# Reading a Nanobody Interface, One Mutation at a Time

The target is a type II toxin-antitoxin system RatA family toxin from Alphaproteobacteria.

Target sequence: MITRHSERLRVRHAPSDVFELVSDVERYPEFIPYLTTLRILAQETRGESRVFVAEAVARYRIARERFVTRVVADPTALRVSVNLVEGPFHVLRNVWQMSEREDGSTAIDFELEFQFNNMVLDMLVRANKQRAVQMMIGLFVSEADRRYPVVGNAG

Starting nanobody, the first incumbent: QVQLVETGGGLVQAGGSLRLSCAASGNIADLVSMGWYRQAPGKQRELVAAIISDGSTKYADSVQGRFTISRDNAKNAVYLQMNSLTPEDTAVYFCNALELLNLIFLLIENYWGQGTQVTVSS

The two are predicted to dock like this:
Amino acid sequence: MITRHSERLRVRHAPSDVFELVSDVERYPEFIPYLTTLRILAQETRGESRVFVAEAVARYRIARERFVTRVVADPTALRVSVNLVEGPFHVLRNVWQMSEREDGSTAIDFELEFQFNNMVLDMLVRANKQRAVQMMIGLFVSEADRRYPVVGNAG
Amino acid sequence: QVQLVETGGGLVQAGGSLRLSCAASGNIADLVSMGWYRQAPGKQRELVAAIISDGSTKYADSVQGRFTISRDNAKNAVYLQMNSLTPEDTAVYFCNALELLNLIFLLIENYWGQGTQVTVSS
């Protein structure tokens, strides 16, 4: 069974800054704990979009996971799409859709679909998906605060 | 640094029942799943049943409705009640525990017991 999660949230940074952060995957190891390497295996330009294949390795103690994904970063649409190439999933799809709010801040429509090959891990993530997504988004928001000016109304 | 000790295997007639027990000891605070896998001769190890920390369970299709996993938090033990056994259930049954090290990347550590033989005669 494929698990789906959608969430809409607001980030007090400009949409172009948020897009830059999310699409700049090679810098993810700088701020995402346990992610030890990320490298681009292949890339091309398709119209205005960048299309690249990224390999990520996460490690802690003896545990190790390796993921290969195909990323499409569309700066006109302010959209970053991620699909599985290789990893511990049967299905993995992730979409970050940014849009500008009236106060100059960003609305993010976040979509996630997954099914793990391992049934127990699939059950664990399904039971904790909201917390996992909030943890990941929190890392991005914290990094955005470090890199970019705060914009938009405080409320 | 988790030790798992299984008991309860044996020989049983088809249609019979057995109850497997597994006790966990050591650094058990971070275990998020306990469960049972089995391996029949010439086959790969397969999930039988698991229970996660919120009480949710998963069963293999072949055992659904016949087997029941339960957990005793006070004893740090997991049990597998196996009913309506058939010769196809003959296998070595292994207790498994999972420590979750990182949820975002699913960094896990597996712990395994030594296994207990279950033999179902026709």
């Amino acid at each position: 069974m494929i698990t789906r999660h959608s969430e809409r949230l607001r980030v007090r940074h400009a949409p172009s800054d948020v897009f830059e952060l999310v699409s700049d995957v090679e810098r993810y190891p700088e701020f995402i704990p346990y992610l030890t390497t990320l490298r681009i295996l292949a890339q091309e330009t398709r119209g205005e979009s960048r299309v690249f294949v990224a390999e990520a390795v996460a490690r802690y103690r003896i545990a190790r996971e390796r993921f290969v994904t195909r990323v499409v970063a569309d700066p006109t649409a302010l959209r970053v799409s991620v699909n599985l190439v290789e990893g511990p999933f049967h299905v993995l799809r992730n979409v970050w859709q940014m849009s500008e709010r009236e106060d100059g801040s960003t609305a993010i429509d976040f979509e996630l679909e997954f099914q793990f090959n391992n049934m127990v891990l699939d059950m664990l993530v399904r039971a904790n998906k909201q917390r996992a997504v909030q943890m990941m988004i929190g890392l991005f928001v914290s990094e955005a605060d470090r890199r970019y000016p705060v914009v938009g109304n405080a409320g | 640094q988790v030790q798992l000790v299984e008991t309860g295997g044996g020989l049983v007639q088809a249609g019979g029942s057995l109850r497997l027990s597994c006790a966990a000891s050591g650094n058990i605070a971070d275990l998020v799943s306990m469960g049972w896998y089995r391996q029949a001769p010439g086959k790969q190890r397969e999930l039988v049943a698991a229970i996660i920390s919120d009480g949710s369970t998963k069963y293999a299709d072949s055992v659904q409705g016949r087997f029941t996993i339960s957990r005793d938090n006070a004893k740090n033990a997991v049990y597998l009640q196996m009913n309506s056994l058939t010769p196809e259930d003959t296998a070595v049954y292994f207790c498994n525990a999972l420590e979750l090290l990182n949820l975002i990347f699913l960094l896990i550590e597996n712990y395994w017991g030594q296994g207990t033989q279950v033999t179902v005669s026709s």

Structures and binding outcomes alike are computed estimates; none has been measured. Residues are numbered sequentially along each chain.

## Round 1: threonine 57 to tryptophan

Thr57 sits in the binder's CDR2, near the target's helical Met123. What might a large aromatic side chain do here in place of a small polar one?

Result: computed binding stays about the same, and the incumbent is kept. Thr57 only grazes Met123, and so does Trp57. The extra size finds no new partner in the model, which probably explains why so little changes.

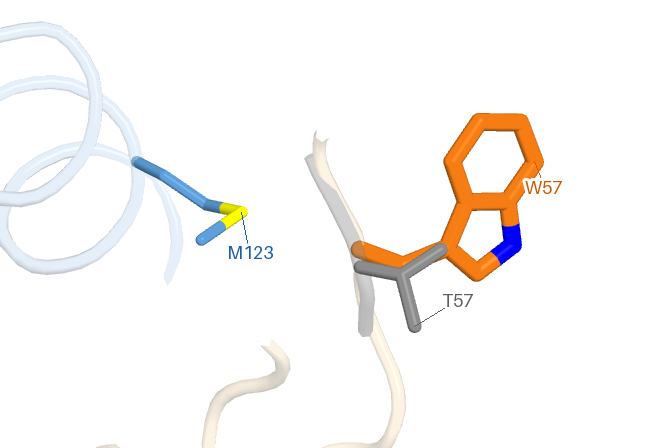
Threonine 57 to tryptophan near the target's Met123, with the old side chain in gray, the new one in orange and the target in blue. In every panel, a dashed line is a polar contact in that particular model; some don't hold up in repeat predictions, and the text doesn't count them.

## Round 2: aspartate 54 to methionine

Asp54, also in CDR2, lies near the target's Ala127. Would swapping its negative charge for a flexible, greasy side chain matter?

Result: predicted affinity is essentially unchanged, so the incumbent stays. Asp54 has only a glancing contact with Ala127, and Met54 has the same. The position appears to sit at the margin of the interface, where neither charge nor greasiness counts for much.

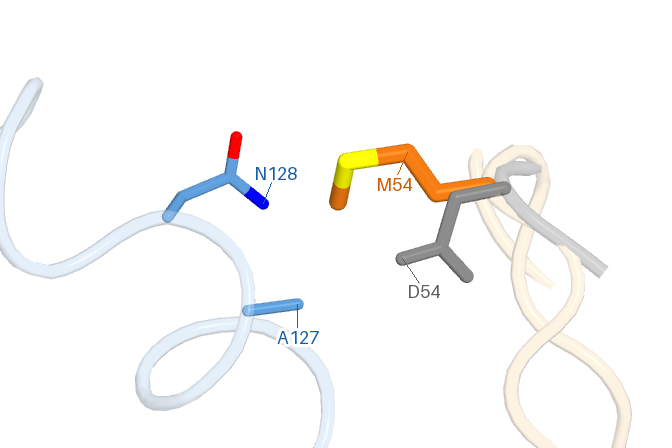
Aspartate 54 to methionine, shown with the target's Ala127 and Asn128.

## Round 3: glutamate 99 to aspartate

Glu99 is in CDR3 and forms a salt bridge with the target's Arg61. Aspartate carries the same charge on a shorter side chain. Is the shorter reach enough?

Result: computed binding holds level, and the incumbent remains. Yet the contact does change: Asp99 has no steady partner on the target, so the salt bridge is gone. One likely reason the loss costs so little is that the binder's Glu109 also pairs with Arg61.

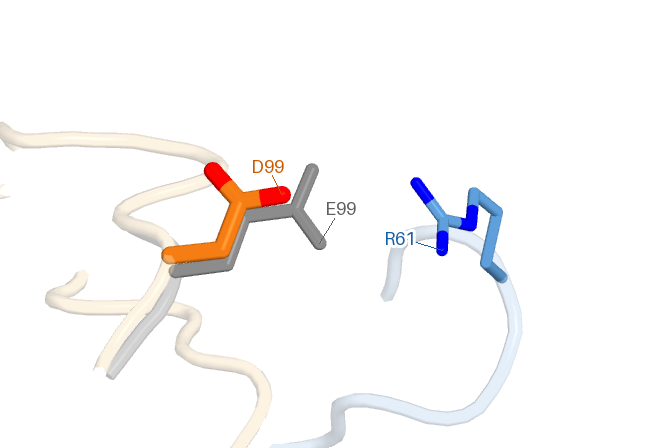
Glutamate 99 to aspartate, shown with the target's Arg61.

## Round 4: leucine 98 to phenylalanine, glutamate 99 to tryptophan, leucine 107 to glutamine

Three CDR3 mutations arrive together. Leu98 rests on the target's Val120, Glu99 pairs with Arg61, and Leu107 nestles among Tyr34, Ala58, Arg59, Tyr60, Ala63, Arg64 and Glu65. What happens when all three change?

Result: predicted affinity decreases sharply, and the incumbent stays. Phe98 actually broadens its contacts, reaching Leu121 and Leu124 as well as Val120. Trp99 has no steady target contact. Gln107 gains a hydrogen bond to the backbone of Ala58 but keeps only Ala58 and Arg59 of its seven neighbors. Losing that greasy contact may well contribute, though the three mutations cannot be separated here.

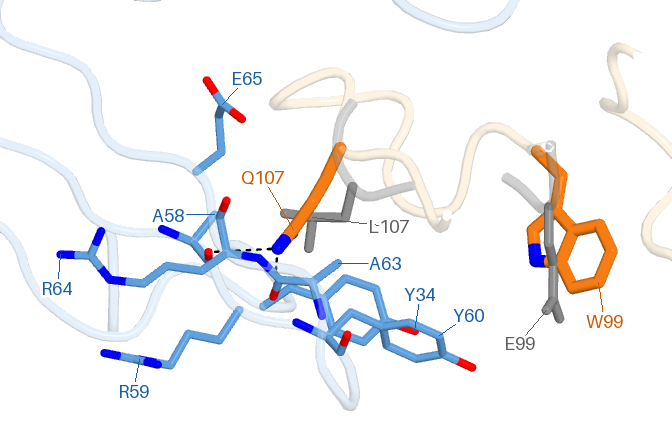
Leucine 107 to glutamine and glutamate 99 to tryptophan, shown with the target's Tyr34, Ala58, Arg59, Tyr60, Ala63, Arg64 and Glu65.

## Round 5: isoleucine 108 to threonine

Ile108, near the end of CDR3, packs against the target's Leu121. Threonine is similar in shape but more polar. Should a greasy contact be traded away?

Result: computed binding goes up, and the threonine version becomes the incumbent. This is surprising from the contacts alone, because Thr108 merely brushes Leu121 and Ala63 where Ile108 packed firmly. The listed contacts do not explain the gain.

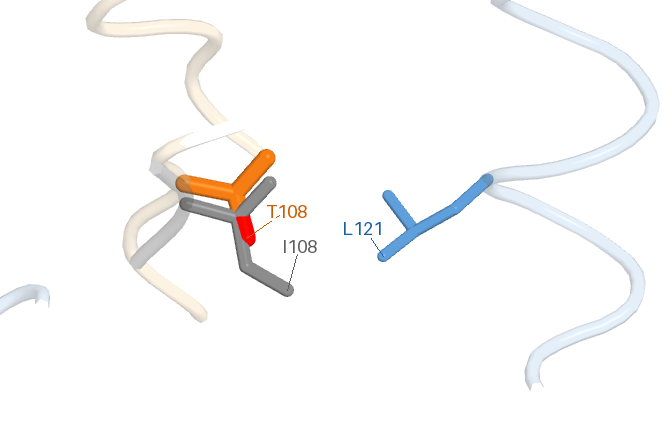
Isoleucine 108 to threonine, shown with the target's Leu121.

## Round 6: leucine 106 to glycine

In the new incumbent, CDR3 residue Leu106 lies against the target's Phe116 and Val125. Glycine has no side chain beyond a hydrogen. What does the interface do with the vacancy?

Result: predicted affinity increases again, and Gly106 joins Thr108 in the incumbent. Gly106 itself has only light contact with Glu65, Phe116 and Leu121. Nearby, the binder's Leu100 now packs on Leu124 and Val125, while Thr108 settles more firmly on Leu121. Val32 and Leu107 each give up a contact, with Leu124 and Tyr34 respectively. A plausible reading is that removing bulk at 106 lets neighboring residues fit better.

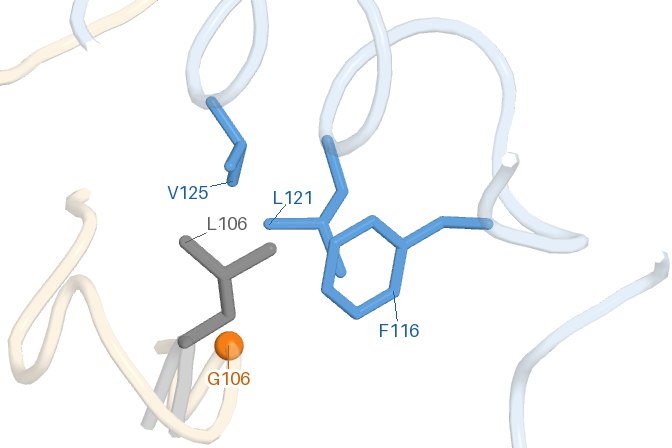
Leucine 106 to glycine, shown with the target's Phe116, Leu121 and Val125.

## Round 7: leucine 103 to proline

Leu103, in CDR3, packs against Asn128, Arg131, Ala132 and Met135 on a target helix. Proline is also nonpolar, but smaller and more rigid. Can it do the same job?

Result: computed binding goes down, so the incumbent is unchanged. Pro103 keeps Ala132 and Met135 but loses Asn128 and Arg131. Elsewhere, Leu107 regains Tyr34, while Leu100 loses Val125 and Thr108 loses Leu121. The smaller side chain probably covers too little of the helix.

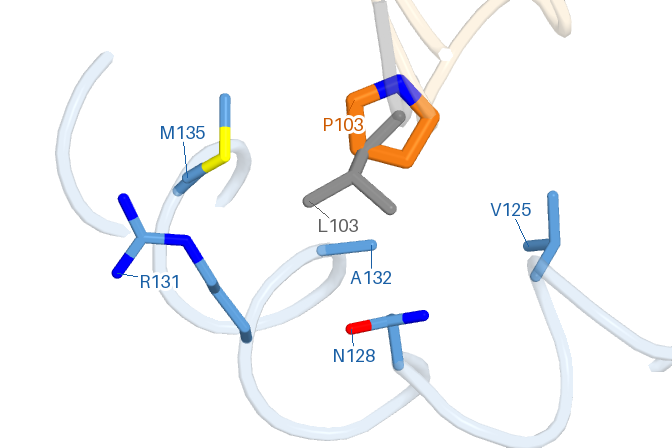
Leucine 103 to proline, shown with the target's Val125, Asn128, Arg131, Ala132 and Met135.

## Round 8: valine 32 to serine, leucine 98 to methionine, asparagine 102 to aspartate

Val32, in CDR1, skims Leu124. In CDR3, Leu98 lightly touches Asn118, Val120, Leu121 and Leu124, and Asn102 packs on Tyr34. Two of these mutations add polarity or charge, and one exchanges greasy side chains. Where does the balance fall?

Result: predicted affinity increases, and all three mutations enter the incumbent. Ser32 still only skims Leu124, and Asp102 still packs on Tyr34. The visible change is at Met98, which now packs properly on Val120 and Leu121. Its longer, flexible side chain may suit that greasy patch, but the gain belongs to the trio and cannot be assigned to one member.

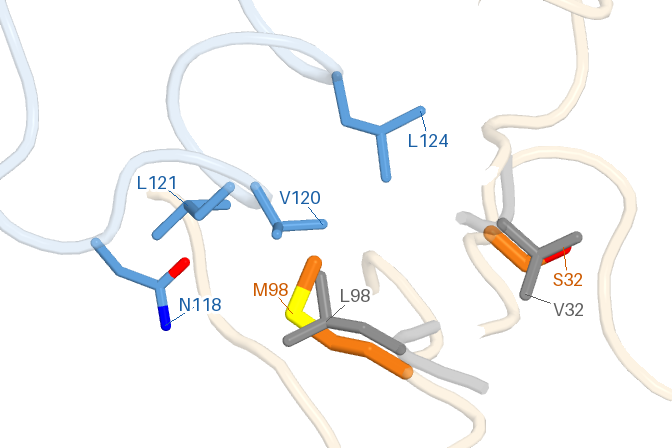
Leucine 98 to methionine and valine 32 to serine, shown with the target's Asn118, Val120, Leu121 and Leu124.

## Round 9: leucine 31 to phenylalanine, glycine 106 to serine, glutamate 109 to arginine

Leu31, in CDR1, has slight contact with Leu124, Asn128 and Arg131. Gly106 lightly meets Phe116 and Leu121, and Glu109, at the end of CDR3, packs on Ile62. What follows from a larger ring, a small polar group and a reversed charge?

Result: computed binding goes down, and the incumbent stands. Phe31 has no steady target contact, whereas Ser106 packs more closely on Phe116 and Leu121. Arg109 still packs on Ile62 but places its positive charge near the target's Arg61. That repulsion is a reasonable suspect, although the mutations were not tested apart.

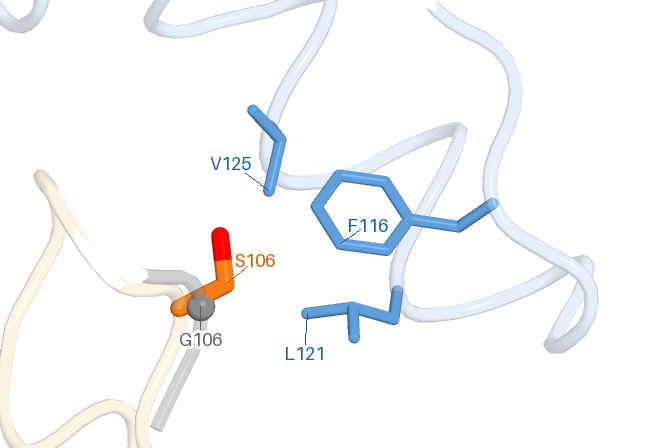
Glycine 106 to serine, shown with the target's Phe116, Leu121 and Val125.

## Round 10: serine 32 to glycine

Ser32 is now in the incumbent, still just skimming Leu124 from CDR1. Does its small polar side chain matter?

Result: predicted affinity barely moves, and Ser32 is retained. Gly32 has the same faint contact. Around it, Glu99 forms a salt bridge with Arg61 and Leu101 also reaches Arg61, while Leu100 lets go of Val125. With so little contact at 32 in either case, a small effect is unsurprising.

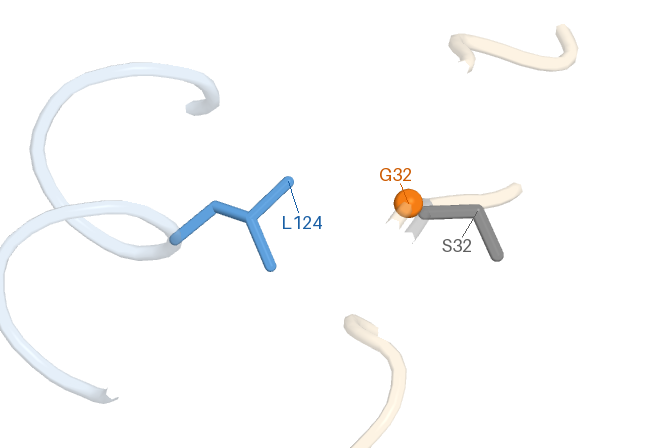
Serine 32 to glycine, shown with the target's Leu124.

## Round 11: leucine 100 to glutamine, glycine 106 to arginine, tyrosine 111 to asparagine

In CDR3, Leu100 packs on Leu124 and Val125, and Gly106 lightly meets Phe116 and Leu121. Tyr111 has no steady target contact. Could polar groups and a long charged side chain find new partners?

Result: computed binding falls steeply, and the incumbent is kept. New partners do appear: Gln100 shifts to Leu121, while Arg106 packs on Phe116, Leu121 and Val125 and hydrogen-bonds to Asn128. Asn111 remains without a steady contact. Putting polar and charged groups against a largely greasy surface is a likely cost, but the blame cannot be divided among the three.

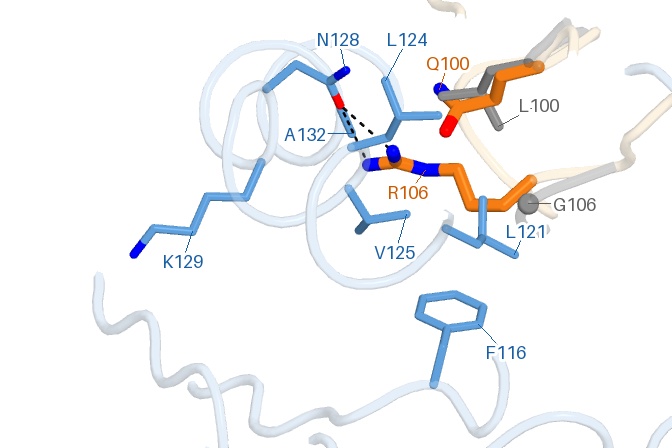
Glycine 106 to arginine and leucine 100 to glutamine, shown with the target's Phe116, Leu121, Leu124, Val125, Asn128, Lys129 and Ala132.

## Round 12: leucine 101 to tryptophan

Leu101, in CDR3, packs on the target's Tyr60. Would a broad aromatic ring hold on better?

Result: predicted affinity stays level, and Leu101 remains. Trp101 keeps Tyr60 and adds Arg61, while Leu100 trades Val125 for Leu121. The added contact may simply be offset by that rearrangement.

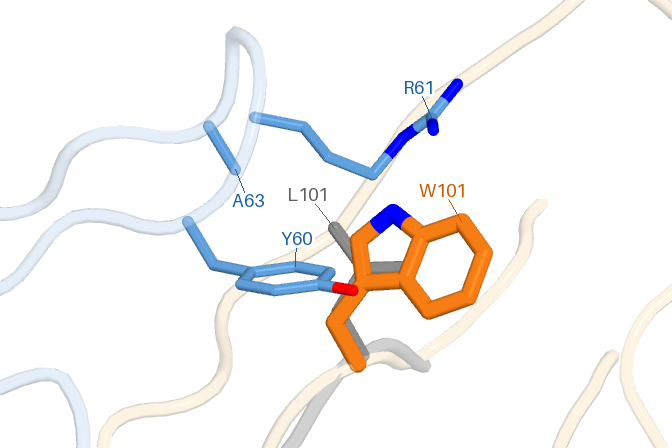
Leucine 101 to tryptophan, shown with the target's Tyr60, Arg61 and Ala63.

## Round 13: aspartate 54 to asparagine

Position 54 returns, this time with a mutation that removes the charge and nearly preserves the size. Does the charge matter on its own?

Result: computed binding is again about the same, leaving the incumbent in place. Asn54 grazes Ala127 just as Asp54 does. Together with the methionine result, this suggests a tolerant position.

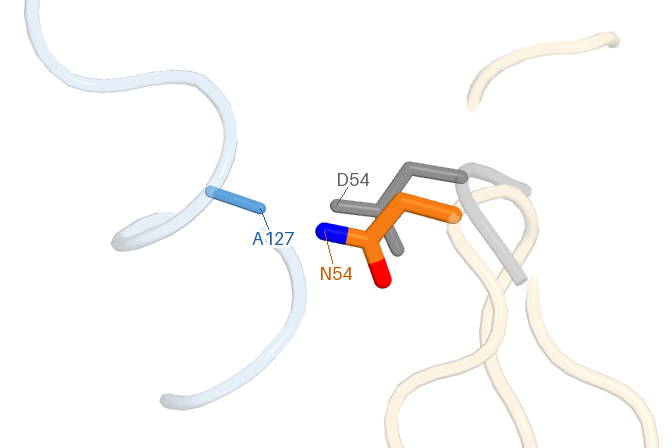
Aspartate 54 to asparagine, shown with the target's Ala127.

## Round 14: threonine 57 to proline

Thr57 is tested again, now with a rigid side chain. Will CDR2 notice?

Result: predicted affinity shows no real change, and the incumbent keeps Thr57. Pro57 makes the same slight contact with Met123. As with tryptophan, there is little interaction here to disturb.

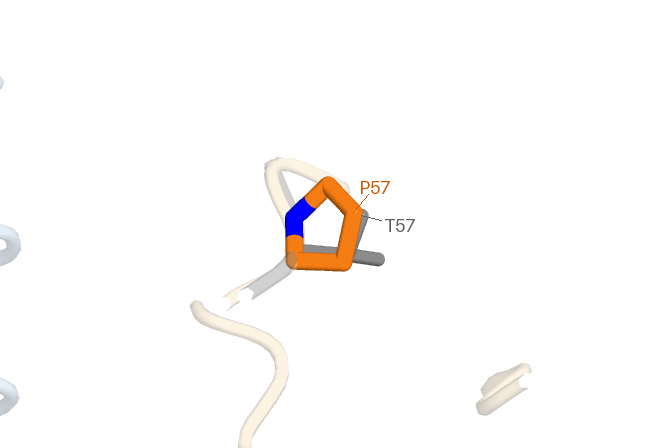
Threonine 57 to proline, with no target residue close enough to be drawn.

## Round 15: leucine 107 to tryptophan

Leu107 has its full set of seven target neighbors: Tyr34, Ala58, Arg59, Tyr60, Ala63, Arg64 and Glu65. Is a bigger nonpolar group better still?

Result: computed binding goes down, and Leu107 stays. Trp107 touches all seven of the same residues, so the count of neighbors cannot explain the drop. Thr108 does lose its packing on Leu121, and the larger ring may fit less comfortably in the space leucine fills.

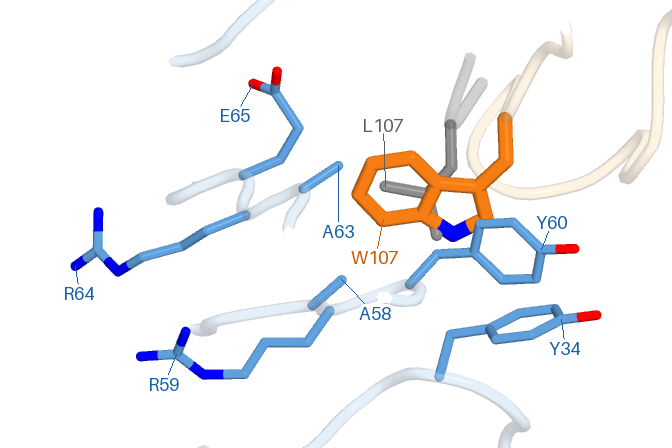
Leucine 107 to tryptophan, shown with the target's Tyr34, Ala58, Arg59, Tyr60, Ala63, Arg64 and Glu65.

## The overall best

The best design combines Ser32, Met98, Asp102, Gly106 and Thr108. Its computed binding is far stronger than that of the starting nanobody.

Best sequence: QVQLVETGGGLVQAGGSLRLSCAASGNIADLSSMGWYRQAPGKQRELVAAIISDGSTKYADSVQGRFTISRDNAKNAVYLQMNSLTPEDTAVYFCNAMELLDLIFGLTENYWGQGTQVTVSS

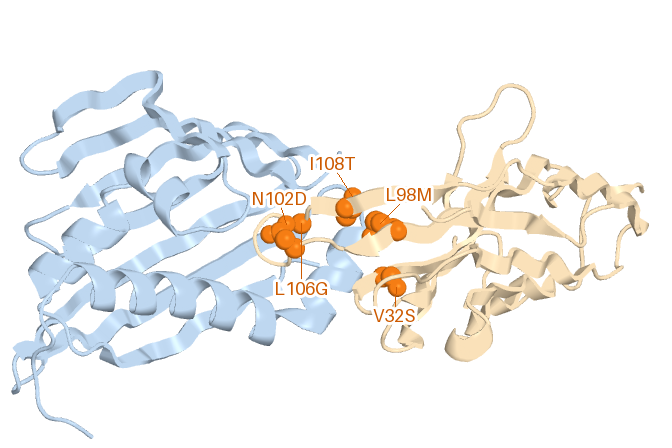
The whole complex, with the target in pale blue, the binder in pale orange and the side chains that differ from the start shown as orange spheres.

## What this target wants from a binder

The predictions favor a CDR3 that presents well-fitted greasy side chains. Leu107 is central: tryptophan lowers computed binding there, and glutamine appears in a trio that does much worse. Leu103 should stay long enough to cover the helix around Asn128 to Met135, since proline does worse. Phe105, never varied, fills a pocket of Ile32, Leu35, Ala58 and Phe67 and is sensibly kept.

Leucine at 100 and methionine at 98 suit the greasy surface around Val120 to Val125, though their support comes only from contacts and combined mutations. Position 106 favors glycine over leucine; serine and arginine appear there only in weaker combinations. Position 108 favors threonine over isoleucine, for reasons the contacts leave open.

Near Arg61, an acidic residue is the sensible choice at 109, and arginine is best avoided, with the caution that it was tested only in company. At 99, glutamate and aspartate perform alike. Positions 54 and 57 tolerate every change tried, 101 accepts leucine or tryptophan, and 32 accepts serine or glycine, so effort is better spent on the core of CDR3.